User: Here are a four-helix bundle protein from Lewinellaceae and a minibinder designed against it.

Target: MTADQLEARLIMFGVNCTLLTRRLPIEQYYDAKNAAHQLVRSASSPGFHYGETRAAESSRDFLHKLKLGLKELRESRNTLRYIYYLKYLPEEDVLALIRESTELIAIFTSSAKKVQMKMAS

Starting design: NKEEITEKLKEQARNALRRFKEDGEDKKSAAQQILQAIVELKENGSSEDDIEFAIKIYAEVMRS

A model of the two together, with the target as the first chain:
Amino acid sequence: MTADQLEARLIMFGVNCTLLTRRLPIEQYYDAKNAAHQLVRSASSPGFHYGETRAAESSRDFLHKLKLGLKELRESRNTLRYIYYLKYLPEEDVLALIRESTELIAIFTSSAKKVQMKMAS
Amino acid sequence: NKEEITEKLKEQARNALRRFKEDGEDKKSAAQQILQAIVELKENGSSEDDIEFAIKIYAEVMRS
Repeated sequence: MTADQLEARLIMFGVNCTLLTRRLPIEQYYDAKNAAHQLVRSASSPGFHYGETRAAESSRDFLHKLKLGLKELRESRNTLRYIYYLKYLPEEDVLALIRESTELIAIFTSSAKKVQMKMAS
Repeated sequence: NKEEITEKLKEQARNALRRFKEDGEDKKSAAQQILQAIVELKENGSSEDDIEFAIKIYAEVMRS
């Protein structure tokens, strides 16, 4: 998977999470409104910043920016899990995004480990 | 109609890129406008090719 492909995948993750939150009953329930706000912010952030991560000036800078994205991906997955248990939305639609976030977390975790190992040698 | 909305949204993304590159529009402002267009293209049921068009514009701004 190329860096361009990963960037597009991160952008679409943010878009798909945003569309999911538009189906929450945010006018009726405060918990739905809070979850929507949290997810839109966290899920859009990795795609928004990945260009700067790709353009990092050093391995240390790359690792730092990658870890910031990883934090946002993990936050997104936690918020998606919360949304799953609120039961406002079809189970399979939310699980699809939880699965996608898990894959993106694995990609970022693997990249971070490789960079850390190189820096330690 | 669906096709008319699609073309308006694609033009919105192109105009945001143009303003960013030519008129000094702030990067975050341009990116937000393009991201909104992508979300609306997908909600409208626009084709994957039309959505990808807008994604490439968004990525170009973010890599600048």

How does the design sit on the target?

Reply: This helical binder has no reliably predicted position on it. Every structure and binding outcome discussed here is computed rather than measured.

User: In round one, would R63S bind more weakly than the starting design, or more strongly?

Reply: Probably neither; the predictions are roughly equal. Shortening the binder's Arg63, on helix 3, to serine leaves the pose uncertain, so there are no contacts to compare. The start remains the working design.

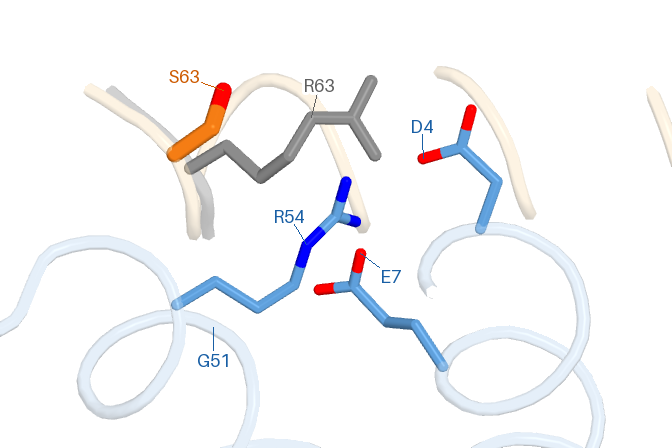
R63S near the target's Asp4, Glu7, Gly51 and Arg54, with the old side chain gray, the new one orange and target residues blue. Only one of the repeated predictions is pictured each time, with dashes for its possible hydrogen bonds; the description keeps to bonds found in a majority of the models.

User: Is I55N likely to hurt the interaction?

Reply: Yes, it is predicted to, and it is dropped. A polar amide replaces a hydrophobic side chain on helix 3, but neither version docks convincingly, so contacts cannot explain the loss.

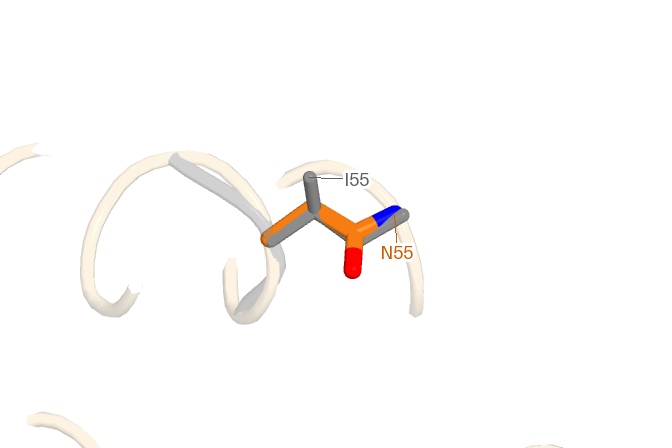
I55N, with the old binder laid onto the new pose and no target residue close enough to draw.

User: Quick check on K42M: gain, loss or wash?

Reply: A predicted loss, so Lys42 stays. Methionine removes a positive charge from helix 2, but with both poses uncertain, the cause is unclear.

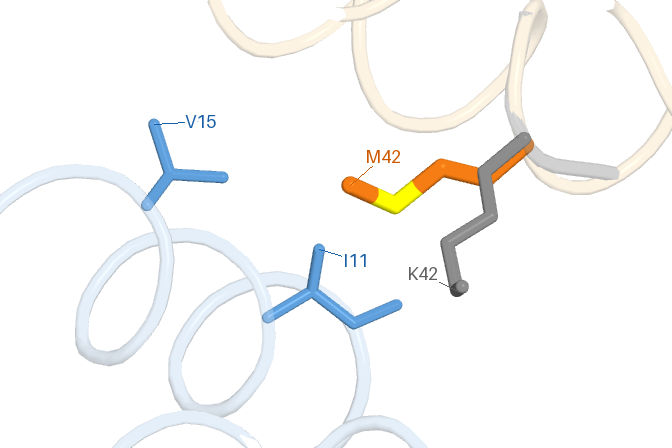
K42M near the target's Ile11 and Val15, with the old binder laid onto the new pose.

User: How does L35F affect the favorability of binding?

Reply: It rises sharply in the predictions. With leucine there is no settled pose; with phenylalanine one emerges, and Phe35 on helix 2 lies against the target's Gly14, Val15 and Ser44. Glycine has no side chain, so it plausibly leaves a hollow that a broad ring fills better than leucine. This becomes the working design.

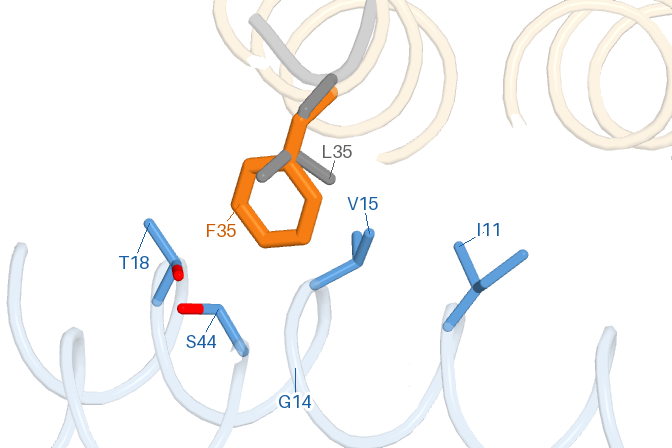
L35F with the target's Ile11, Gly14, Val15, Thr18 and Ser44.

User: If K21R were made, would binding suffer?

Reply: No, it is expected to hold steady. Neither residue at this helix 1 position keeps in contact with the target, and the charge is conserved. Lys21 stays.

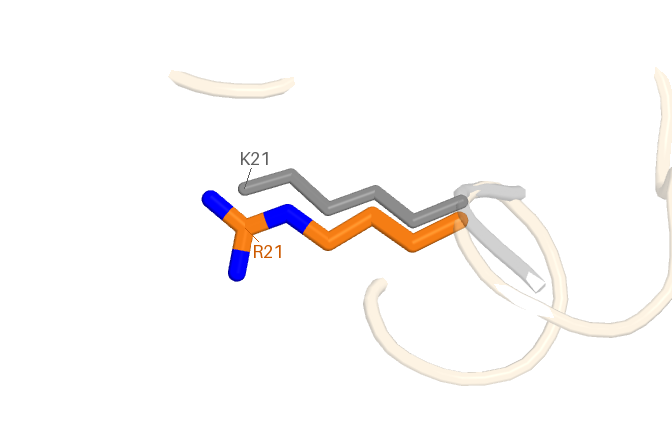
K21R, with no target residue close enough to draw.

User: True or false: E40D strengthens binding.

Reply: False; predicted binding is essentially unchanged. Glu40 on helix 2 forms a salt bridge with the target's Arg22, and the shorter aspartate does too, so either length seems to serve. Glu40 is retained.

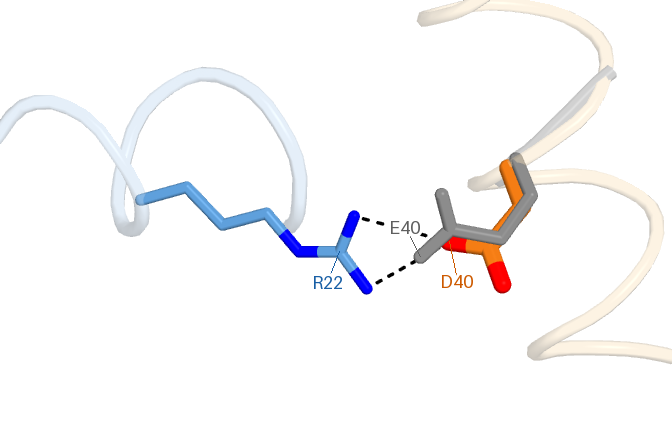
E40D with the target's Arg22.

User: Would V39W/R63E bind more weakly than the working design, or more strongly?

Reply: Much more weakly, the predictions say, and both substitutions are discarded. Val39 on helix 2 nestles against the target's Val15, Thr18 and Leu19. The binder's Arg63 forms salt bridges with Asp4 and Glu7, though it also lies near the target's like-charged Arg54. The variant has no dependable pose. Tryptophan may crowd a snug site, and glutamate may repel the two acids, but this round cannot separate those effects.

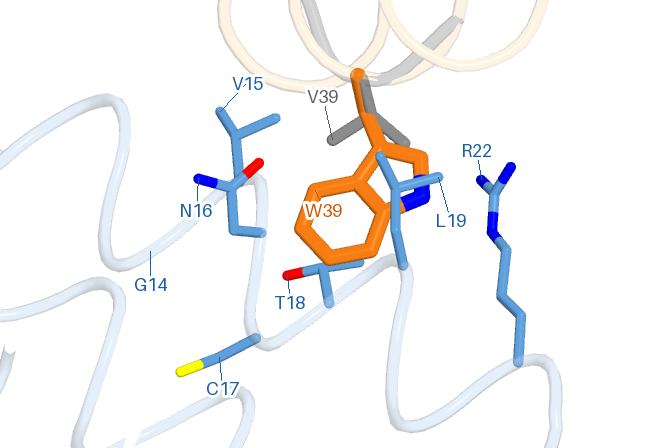
V39W, laid onto the earlier design's pose, with target residues including Val15, Thr18 and Leu19.

User: Is K28R/E43Q likely to harm the interaction?

Reply: No, it is predicted to help, and both substitutions enter the working design. On helix 2, Arg28 rests against the target's Phe48, as lysine does. Gln43 keeps glutamate's contact with Leu19 and trades a salt bridge to Arg22 for a hydrogen bond. Arginine can stack on aromatic rings, and a neutral amide may be more comfortable beside leucine, but neither change can be credited alone.

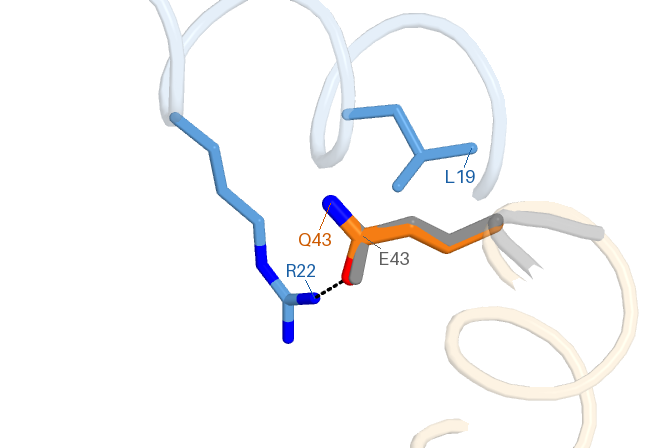
E43Q with the target's Leu19 and Arg22.

User: And I38K: gain, loss or wash?

Reply: A large predicted loss. Ile38 on helix 2 presses against the target's Val15, and with lysine the binder no longer docks reliably. Burying a charge against that hydrophobic surface is probably costly. Ile38 stays.

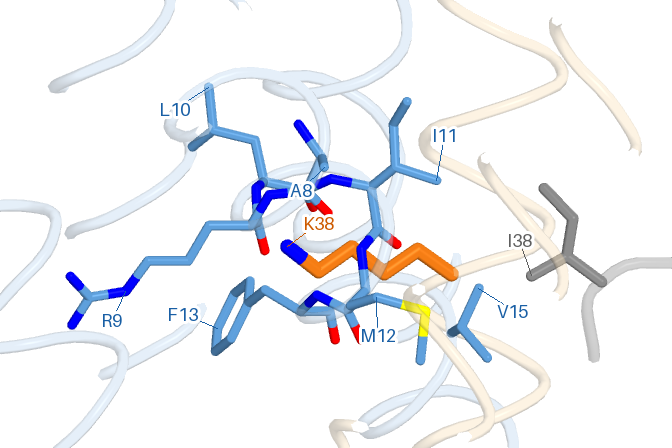
I38K, laid onto the earlier design's pose, with target residues including Ile11, Met12 and Val15.

User: What does Q36N do to the favorability of binding?

Reply: It is about the same in the model. Gln36 on helix 2 only grazes the target's Arg22, and the shorter asparagine has no lasting contact, so there seems little to lose. Gln36 remains.

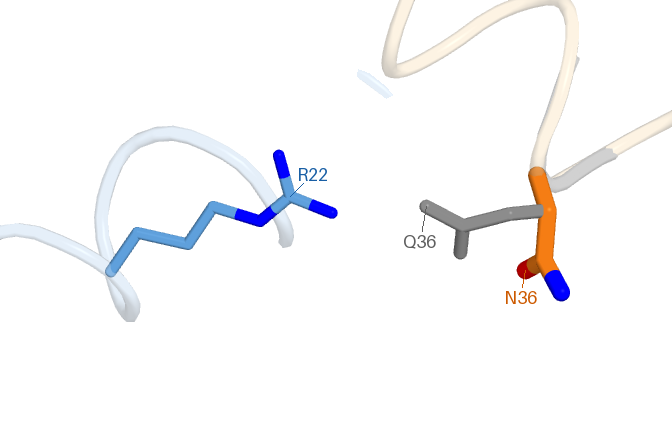
Q36N with the target's Arg22.

User: Would binding suffer with I55V?

Reply: No, it is predicted to improve, and Val55 joins the working design. Both side chains touch the target's Ala8, Ile11 and Met12. Elsewhere, the binder's Ile51 gains contact with Met12 and its Ala59 with Glu7, while its Lys42 leaves Met12. The smaller valine may let helix 3 settle closer. It also remains hydrophobic, unlike the asparagine of round two.

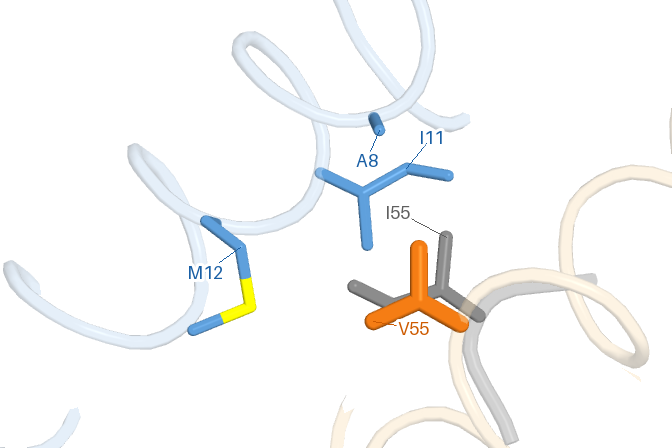
I55V with the target's Ala8, Ile11 and Met12.

User: True or false: Q43N/R63S strengthens binding.

Reply: False; the prediction hardly moves, and neither is kept. Asn43 still touches the target's Leu19 but loses the hydrogen bond to Arg22. Ser63 gives up the salt bridges to Asp4 and Glu7, along with the likely repulsion from Arg54, while the binder's Lys42 picks up Val15. Either these polar contacts contribute little or the changes offset one another.

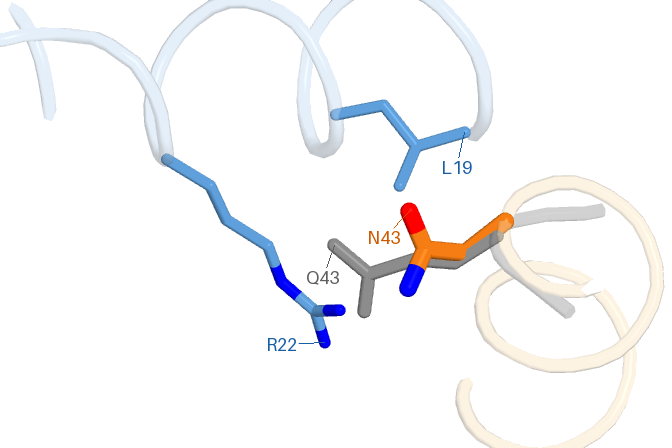
Q43N with the target's Leu19 and Arg22.

User: Would K42W bind more weakly or more strongly?

Reply: Far more weakly, by prediction, so Lys42 stays. Its chain lies along the target's Leu19, whereas the tryptophan variant has no settled pose. Bulk may matter, but slender methionine also fares worse in round three, which suggests that lysine's charged, water-loving tip is useful here.

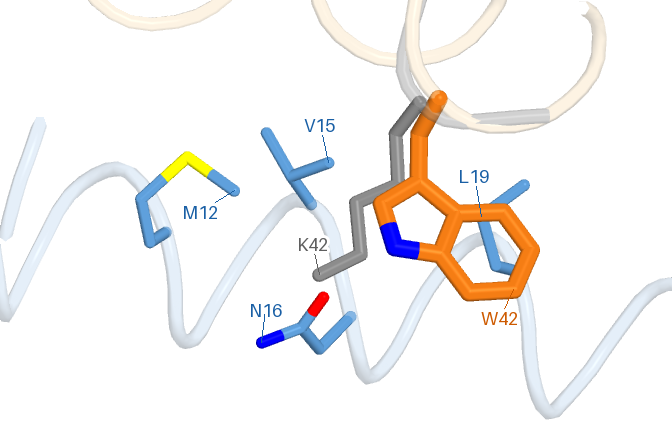
K42W, laid onto the earlier design's pose, with the target's Met12, Val15, Asn16 and Leu19.

User: Is V39W/Y58M likely to hurt?

Reply: Yes, the predicted damage is large, and both are dropped. Val39 sits against the target's Val15, Thr18 and Leu19, and Tyr58 on helix 3 against Ile11 and Phe48; the variant lacks a trustworthy pose. Trp39 is shared with round seven, making crowding there a suspect, though again it comes with a second change.

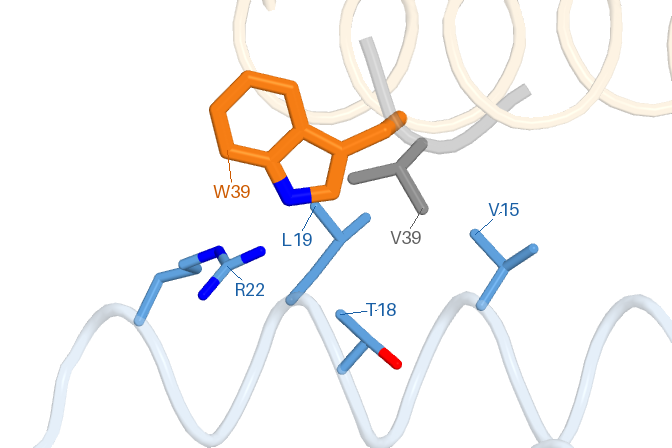
V39W with the target's Val15, Thr18, Leu19 and Arg22.

User: Gain, loss or wash for K27R?

Reply: A wash, as modelled. Lys27 on helix 2 just brushes the target's Glu52, and arginine makes no consistent contact. The position seems peripheral, and lysine stays.

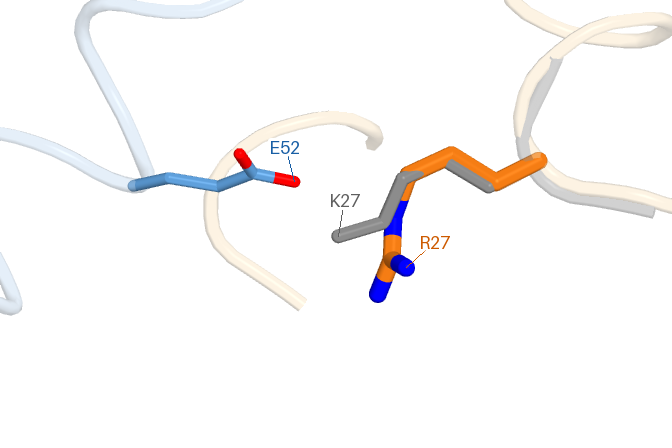
K27R with the target's Glu52.

User: How is the favorability of binding affected by A31L/Q43H?

Reply: It falls steeply in the predictions, so neither is adopted. Ala31 on helix 2 fits against the target's Phe48, a contact leucine fails to hold. His43 keeps Leu19 but loses the hydrogen bond to Arg22, and the binder's Lys42 gains Val15. Round twelve loses that same bond with little effect, hinting that leucine is too large at position 31, but histidine could also contribute.

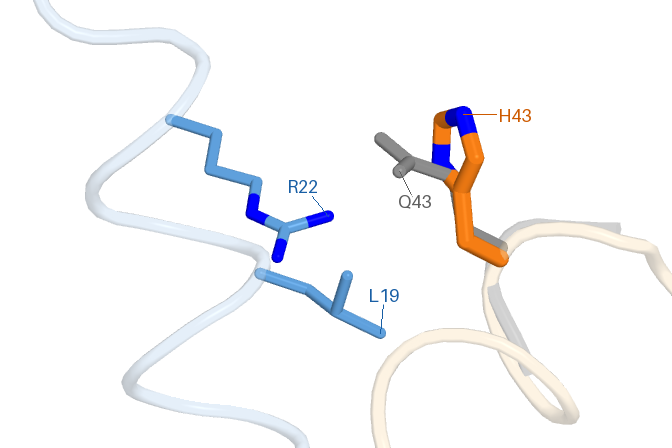
Q43H with the target's Leu19 and Arg22.

User: If Y58M were made alone, would binding suffer?

Reply: No, it is predicted to hold steady, and Tyr58 stays. Methionine covers the target's Ile11 and Phe48 as tyrosine does, and the binder's Phe35 gains contact with Phe48. An aromatic ring therefore seems optional at position 58, which points to Trp39 as the main problem in round fourteen.

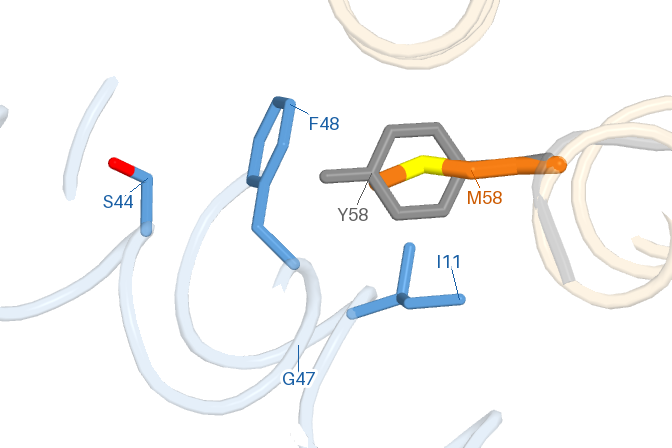
Y58M with the target's Ile11, Ser44, Gly47 and Phe48.

User: True or false: A59K strengthens binding.

Reply: False; computed binding is much the same, so Ala59 remains. Lysine on helix 3 keeps alanine's contact with the target's Glu7 and adds a salt bridge to Asp4 and a hydrogen bond to its backbone. However, the binder's Val55 loses Ile11. The polar gains may merely pay for that lost packing.

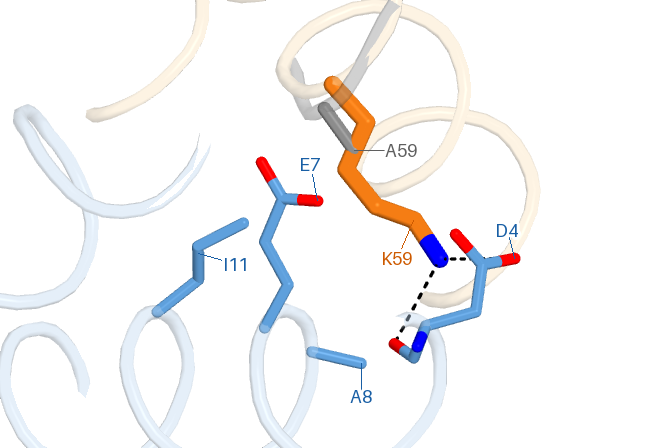
A59K with the target's Asp4, Glu7, Ala8 and Ile11.

User: Which design is best overall?

Reply: The one carrying K28R/L35F/E43Q/I55V. It is predicted to bind far better than the start, in a well-defined pose using helices 2 and 3.

Final design: NKEEITEKLKEQARNALRRFKEDGEDKRSAAQQIFQAIVELKQNGSSEDDIEFAVKIYAEVMRS

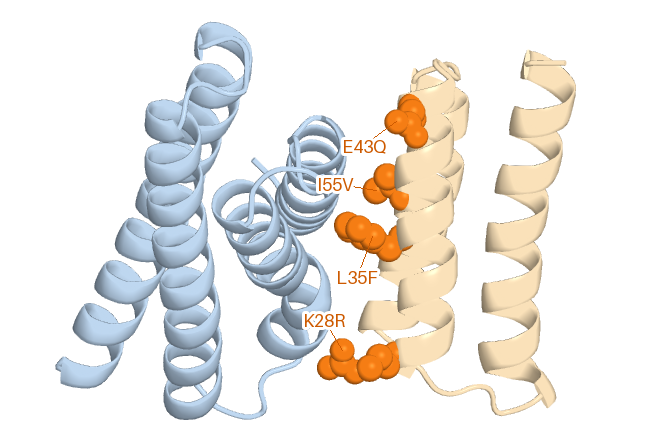
The final complex, with the target pale blue, the binder pale orange and side chains that differ from the start as orange spheres.

User: What does this target want from a binder?

Reply: The predictions favor closely fitted hydrophobic packing. At the center, that means the binder's Phe35 over the target's Gly14, Val15 and Ser44, with Ile38 and a compact Val39 against Val15. On helix 3, they favor a small hydrophobic residue such as Val55 against Ala8, Ile11 and Met12, with Ile51 also reaching Met12. The target's Phe48 is surrounded by Arg28, Ala31, Met62 and Tyr58, where methionine also serves.

Around this core, the favored design has Lys42 and Gln43 along the target's Leu19, with Gln43 and an acid at position 40 meeting Arg22. Salt bridges toward Asp4 and Glu7 appear optional.

The predictions argue against lysine at binder position 38, asparagine at 55, methionine or tryptophan at 42, tryptophan at 39 and, less certainly, added bulk at 31.